The target is a bacterial GP-PDE domain-containing protein.

Target sequence: MNTQLIAHRVNTVSELNQLPLEYGIEIDIRDSKKGLILSHDPFNEGELFQEFLCNYRHKTIILNIKSERIEYEVLKLLDDFKVTNYFFLDCSFPMIIELSNSGINNIAARISEYETVDSIRKIIERISWIWLDSFHSFHFNSEIIKEISQLKLKTCLVSPELQKREEEINLYIKKMNNLNFKVDAICTKSRNFQKWQNFLDC

Starting nanobody, numbered sequentially along the chain: QVQLVESGGGLVQPGGRLRLSCAASGFTFSYYEMQWYRQSPGTERELVAAIDPSGSDPDYGDSVKGRFTISRDNAKTTVYLEMNSLKPEDTATYYCSALINLQNYWGRGTQVTVSS

Structure prediction before any mutation:
Amino acid sequence: MNTQLIAHRVNTVSELNQLPLEYGIEIDIRDSKKGLILSHDPFNEGELFQEFLCNYRHKTIILNIKSERIEYEVLKLLDDFKVTNYFFLDCSFPMIIELSNSGINNIAARISEYETVDSIRKIIERISWIWLDSFHSFHFNSEIIKEISQLKLKTCLVSPELQKREEEINLYIKKMNNLNFKVDAICTKSRNFQKWQNFLDC
Amino acid sequence: QVQLVESGGGLVQPGGRLRLSCAASGFTFSYYEMQWYRQSPGTERELVAAIDPSGSDPDYGDSVKGRFTISRDNAKTTVYLEMNSLKPEDTATYYCSALINLQNYWGRGTQVTVSS
């Protein structure tokens, strides 16, 4: 299994520089008076995305869009820094359509208890990633997994601590093993990399 | 040289309160996630709480949610665990931890005993 581990919320250069280059990162991008900054919450200061990119040499970068309509500004910086291994997360539906019409399909759609394969059916040709999320509990069964595999999209699993269910990681591992559920990436907190790596190495 | 020194443990009755502190040195404290773990005899060490460098959106173990609060003071290079509504099952050695280059560094621990 060639599953990539991606560190959640690496929003500072100091956090980025501590992460080995073989891992991916997930970041939160907002607009500000100073340009694009990294911050999860609104109305906060953050490091400049441009300065962050000077230090980025890691694997996949997940670009969580926290401000509406900033994607073209993000793309300009990605092009300047020759970043090609990325996808957008949490784009508004109109922005998914606009970006894909312009030839950009490095975009994720969510599947969750509330967003099914049917809910994304009409945009499957416009995206390249599935964000596999569970807001309440592990909800993937054999039927759902089979549907997802037929989409031929890359998959990133959301580790349960990202939804405040830290103690469910071992349960996820057991269920994924029993279901033979394979994914292309797992987004998790760095403290949990060893636990996920141990599962992936088996 | 990373050093983490826990304090504030002790004996307390059920329903009581304690505040743990962890003084950190030997690294740039404000750059790293800080954590509290605990371990009872015969069990594996378990995560109690974690807090990122910004101090926002901390994580908690299920058994302590709503009762414990993690916080940090980057100027004092100290992480705290406020423990309310303590139960006998909270009895454990509590360890401060820093995640540095994907490795946990540990304090020597402080004992919390909840007993009537």
């Amino acid at each position: 299994m060639n599953t990539q581990l991606i560190a959640h919320r690496v929003n500072t250069v100091s956090e980025l520089n501590q992460l080995p280059l073989e891992y991916g990162i997930e970041i939160d991008i907002r607009d500000s008076k100073k340009g694009l900054i990294l911050s999860h919450d609104p109305f906060n200061e953050g490091e400049l995305f441009q300065e962050f990119l000077c230090n980025y040499r890691h694997k996949t970068i997940i670009l969580n869009i926290k401000s509406e309509r900033i994607e073209y500004e993000v793309l300009k910086l990605l092009d300047d820094f020759k970043v090609t291994n990325y996808f957008f997360l949490d784009c508004s539906f109109p922005m998914i359509i606009e970006l894909s019409n312009s030839g950009i399909n490095n975009i994720a759609a969510r599947i969750s208890e509330y967003e099914t394969v049917d809910s994304i059916r009409k945009i499957i040709e416009r995206i390249s990633w599935i964000w596999l999320d569970s807001f309440h509990s592990f909800h993937f069964n054999s039927e759902i997994i089979k549907e997802i595999s037929q989409l031929k999209l890359k998959t990133c699993l959301v580790s349960p601590e990202l939804q405040k269910r830290e103690e469910e990681i071992n349960l996820y591992i057991k269920k994924m093993n029993n279901l033979n559920f394979k994914v292309d990436a797992i987004c998790t907190k760095s403290r949990n990399f060893q636990k996920w790596q141990n599962f992936l190495d088996c | 040289q990373v050093q983490l020194v826990e304090s504030g443990g002790g004996l307390v009755q059920p329903g009581g309160r304690l505040r743990l502190s962890c003084a950190a040195s030997g690294f740039t404290f404000s750059y790293y996630e800080m954590q509290w773990y605990r371990q009872s005899p015969g069990t594996e060490r378990e995560l109690v709480a974690a807090i990122d460098p910004s101090g926002s959106d901390p994580d908690y173990g299920d058994s302590v949610k709503g009762r414990f609060t993690i916080s940090r003071d980057n100027a004092k290079t100290t992480v705290y665990l406020e423990m309310n509504s303590l139960k006998p099952e909270d009895t454990a050695t509590y360890y401060c931890s820093a995640l540095i280059n994907l490795q946990n560094y540990w304090g020597r621990g402080t004992q919390v005993t909840v007993s009537s």

All structures and outcomes here are computed; none is measured.

The first candidate combines Q35Y in CDR1, where glutamine grazes target R191, with L99K in CDR3, where leucine rests against target S190 and R191. Relative to the starting design, the pair seems to strongly disfavor complex formation. No reliable pose emerges; lysine may be repelled by the arginine, or tyrosine may crowd it.

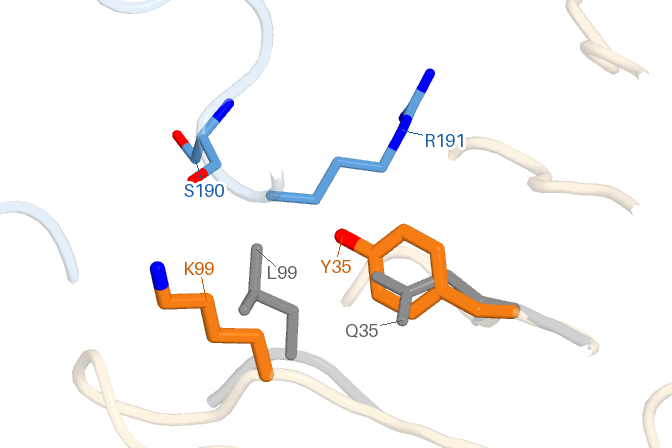
L99K and Q35Y overlaid on the earlier pose near target S190 and R191, with old side chains gray, new ones orange and target residues blue, as in every close-up. These views use one predicted model apiece and draw its polar contacts as dashes; only those that persist from model to model count as bonds in the text.

Next, E33R replaces a CDR1 glutamate salt-bridged to target R191, and D52W a CDR2 aspartate skimming target R9. This mutant should bind far less avidly than the starting design. Its placement is uncertain, plausibly because an attractive charge pair becomes repulsive, though tryptophan's bulk could contribute.

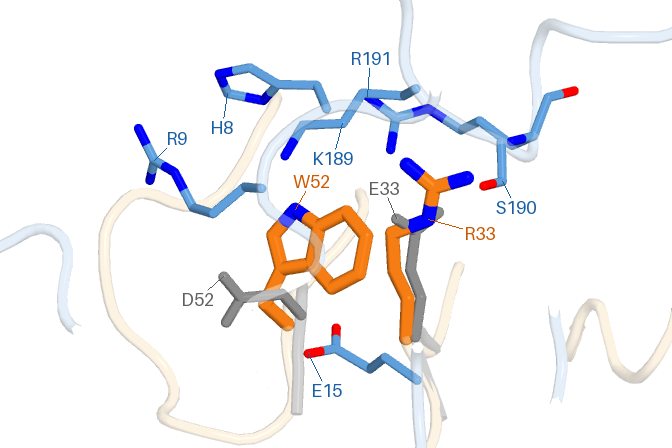
D52W and E33R overlaid on the earlier pose near target R9, E15 and R191.

Y32H changes a CDR1 ring lying against target Q18, while D59E lengthens a CDR2 aspartate that bridges target K164 and R191. The variant is predicted to lose affinity. H32 still meets Q18, but E59 trades K164 for target K189, and binder A50 loses R191. The longer acid may shift the fit.

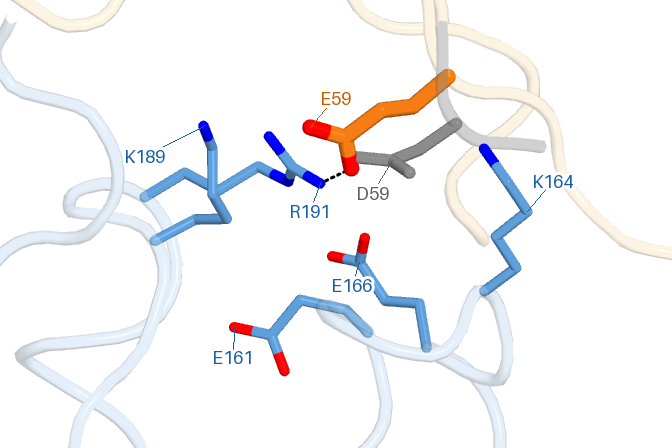
D59E among target K164, E166, K189 and R191.

Three CDR2 replacements follow: D52M and S56E, at residues brushing target R9 and D41 respectively, and P58L, whose backbone hydrogen-bonds to target K164. The predicted outcome is essentially unchanged affinity. M52 grazes target E15, E56 finds no steady partner and L58 loses the hydrogen bond. Binder Q35 gains contact with target R191, perhaps compensating. The starting design remains the current lead.

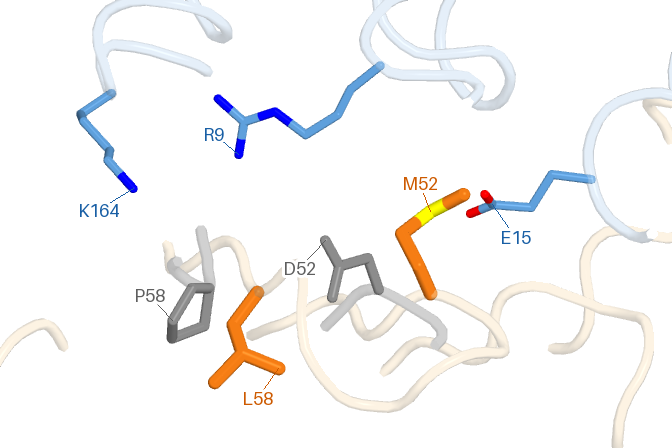
P58L and D52M near target R9, E15 and K164.

Y31G removes a CDR1 ring resting on target S14, and P58I replaces the proline bonded to target K164. Together they seem to favor complex formation, and both are carried forward. The G31 backbone hydrogen-bonds to target Q18, I58 keeps the backbone bond, and binder D57 switches from K164 to target K189. Shedding the ring may let the loop settle closer, though neither replacement is tested alone.

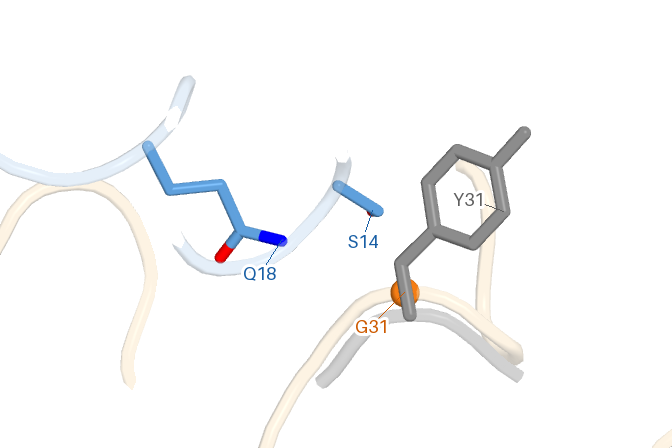
Y31G beside target S14 and Q18.

In CDR2, D57Q neutralizes an aspartate paired with target R9 and K189, while I58E alters the residue bonded to target K164. The mutant should bind less avidly than the current lead. Q57 hydrogen-bonds to R9 but cannot form salt bridges, and E58 loses steady contact. This basic patch probably prefers a charge at 57.

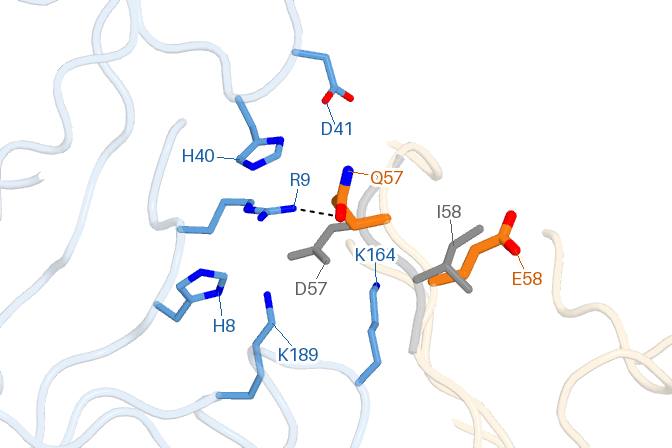
D57Q and I58E near target R9, K164 and K189.

Q35R puts arginine where glutamine grazes target R191, and D59Y removes the acid bridging target K164 and R191. The variant is expected to lose much of its affinity. No dependable pose results, perhaps because both replacements make the surface facing R191 more positive.

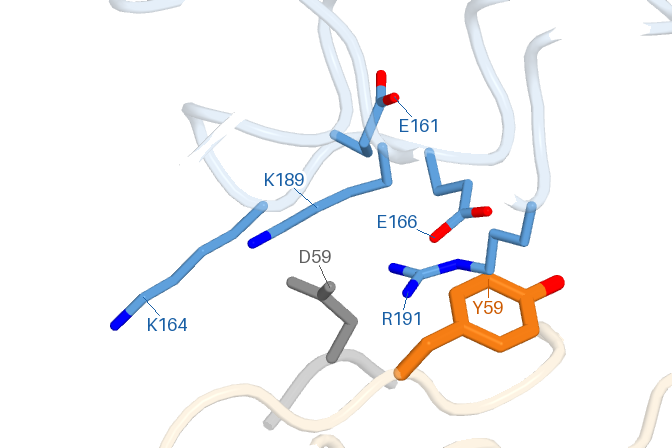
D59Y near target K164, E166 and R191.

E33D shortens one acid paired with target R191, and D59E lengthens the other. The prediction is a large loss of affinity. The complex cannot be placed with confidence although both charges survive, suggesting that reach matters as well as sign.

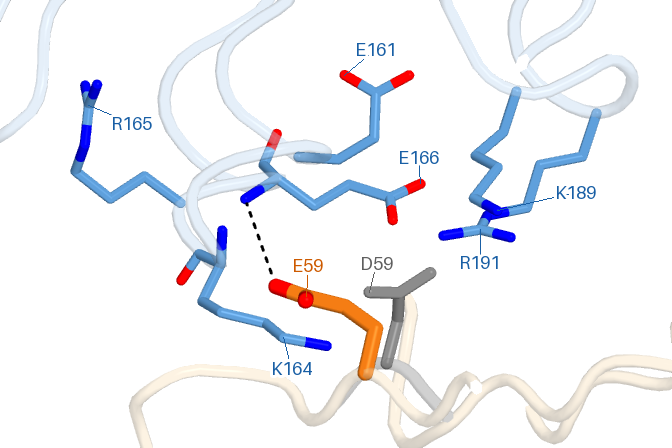
D59E beside target K164, K189 and R191.

The next candidate rewrites CDR3 with L99F, I100T and N101V. In the current lead, L99 lies against target S190 and R191, I100 has no steady partner and N101 skims target Q18. The trio seems to favor complex formation and joins the current lead. F99 keeps leucine's contacts, T100 hydrogen-bonds to Q18, and V101 settles against target L19, P20 and F193. Binder G31 and Y32 release Q18, while D57 regains target K164. Matching a hydroxyl to an amide and valine to a nonpolar patch plausibly explains the gain.

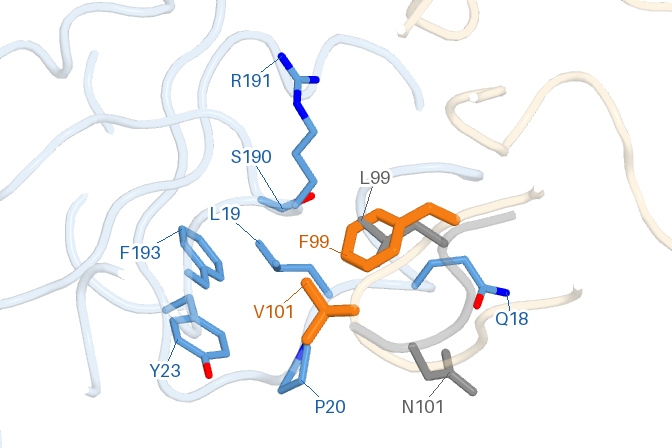
N101V and L99F near target L19, P20, S190, R191 and F193.

F99M replaces the ring on target S190 and R191, and V101T adds polarity against target L19, P20 and F193. This mutant should bind much less avidly than the current lead. M99 only brushes R191, and T101 touches target Y23 and F193 but leaves L19 and P20. Poorer nonpolar packing is the likely cause.

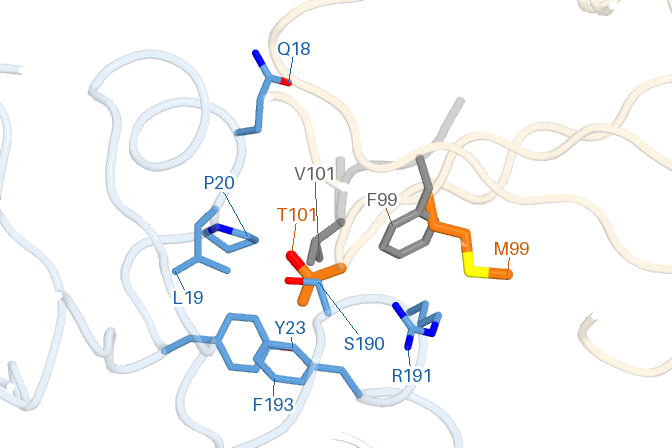
V101T and F99M near target P20, Y23, R191 and F193.

G31P and S56T alter residues lightly touching target S14 and E15, and R9 and D41, respectively; L102W enlarges a CDR3 leucine on target Q18 and P20. The variant loses predicted affinity. P31 rests on S14 and Q18, T56 grazes D41, and W102 keeps leucine's partners, so the contacts offer no clear explanation.

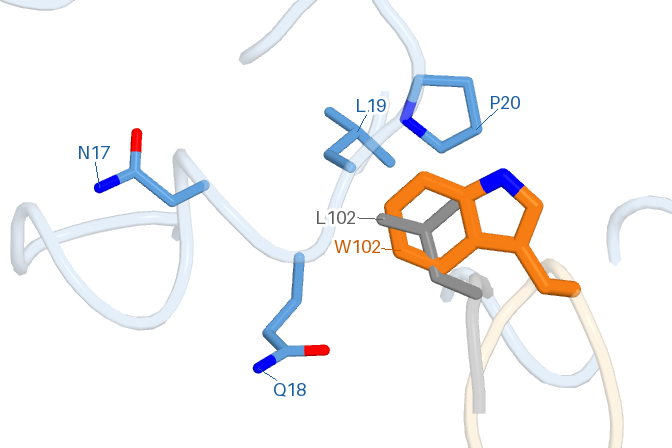
L102W beside target Q18 and P20.

A50F enlarges a CDR2 alanine against target R191, D57R reverses a charge paired with target R9, K164 and K189, and D59E lengthens the acid bridging K164 and R191. The predicted outcome is a steep loss of affinity. No credible pose is found; arginine among basic residues is an obvious suspect, though crowding could also matter.

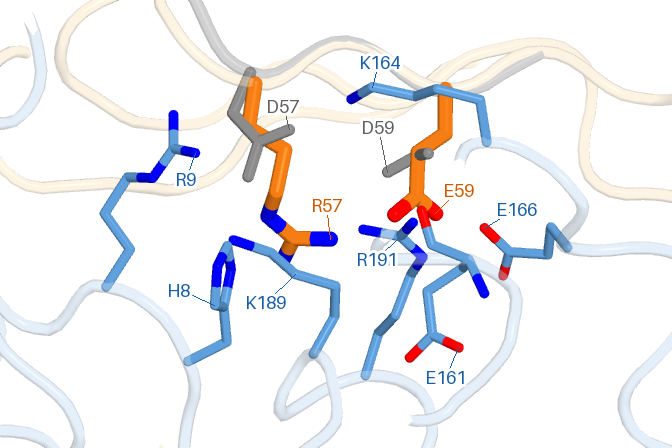
D57R and D59E overlaid on the earlier pose near target R9, K164, K189 and R191.

S54D in CDR2 and N104V in CDR3 change residues with no steady target contact. Relative to the current lead, they seem to favor complex formation, and both are kept. Neither new side chain engages the target, but binder S56 now hydrogen-bonds to target R9, and binder D57 to target H8. The effect may be indirect, through loop shape or overall charge.

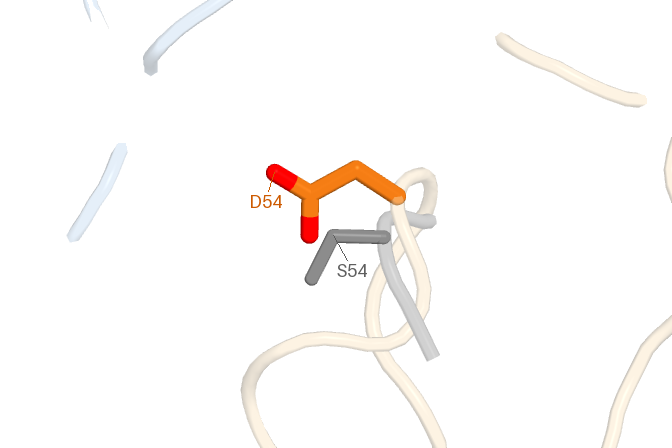
S54D, with no target residue close enough to draw.

D57W replaces the acid engaging target H8, R9, K164 and K189; D59E lengthens the one bridging K164 and target R191; and L102M changes the leucine on target Q18 and P20. The mutant should bind far less avidly than the current lead. W57 packs broadly and M102 keeps leucine's partners, but the salt bridges at 57 and 59 vanish, and E59 lies near the acidic target E166 and E167. Added packing apparently cannot replace charge pairing.

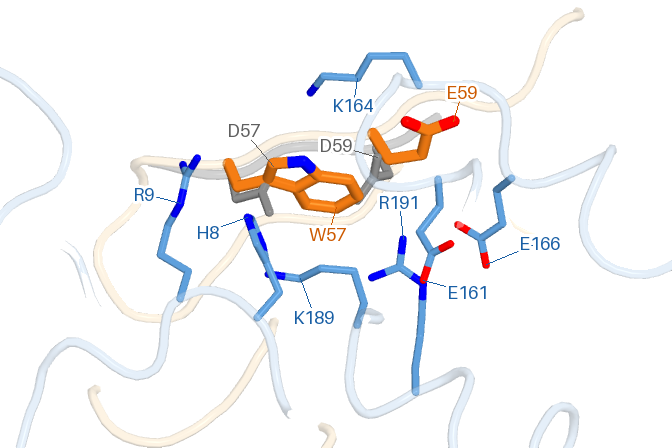
D57W and D59E among target R9, K164, E166, K189 and R191.

F99L and T100I restore the original residues at positions touching target S190 and R191, and Q18, respectively. The variant is predicted to lose affinity sharply. L99 keeps its partners, but I100 leaves Q18 and binder V101 loses target P20 and F193. Valine thus seems to need F99, T100 or both to seat it.

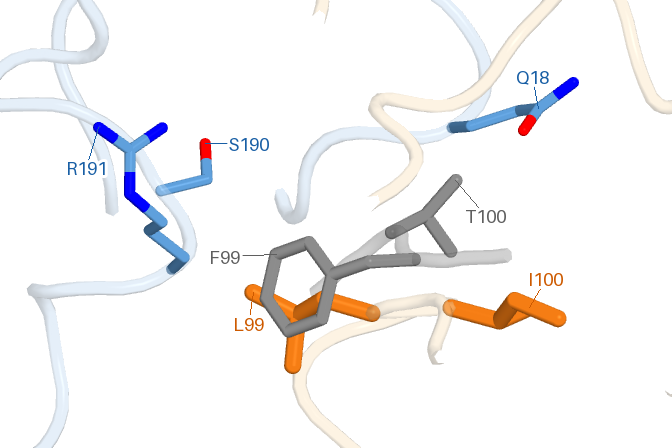
F99L and T100I near target Q18, S190 and R191.

The best design carries Y31G, S54D, P58I, L99F, I100T, N101V and N104V. It has a confidently modelled interface and is predicted to bind far better than the start.

Final sequence: QVQLVESGGGLVQPGGRLRLSCAASGFTFSGYEMQWYRQSPGTERELVAAIDPDGSDIDYGDSVKGRFTISRDNAKTTVYLEMNSLKPEDTATYYCSAFTVLQVYWGRGTQVTVSS

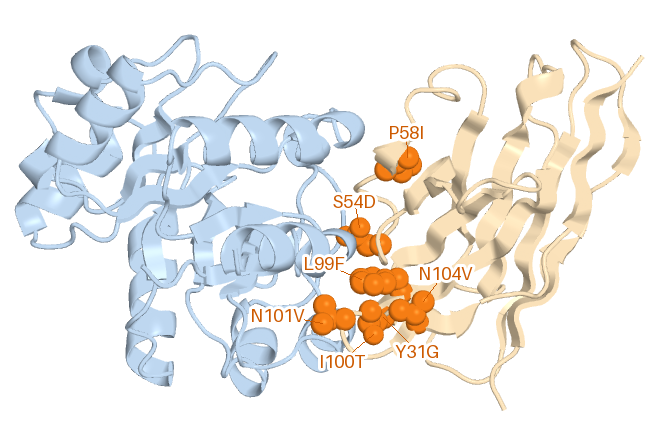
The final complex, with the target pale blue, the binder pale orange and side chains differing from the start as orange spheres.

The predictions favor acids of the right length against this target's basic residues: binder E33 for R191, D57 for K164 and K189, and D59 for K164 and R191. Binder S56 adds hydrogen bonds to target R9, and the I58 backbone one to K164. In CDR3 they favor an aromatic ring at 99 against target S190 and R191, a small polar residue at 100 beside Q18, and aliphatic residues at 101 and 102 over the patch formed by P20 and F193.

They argue against positive charge or extra bulk facing target R191, removing or resizing the three acids, and polarity at binder 101. Because every candidate combines replacements, these preferences are firmer for each patch than for any single position.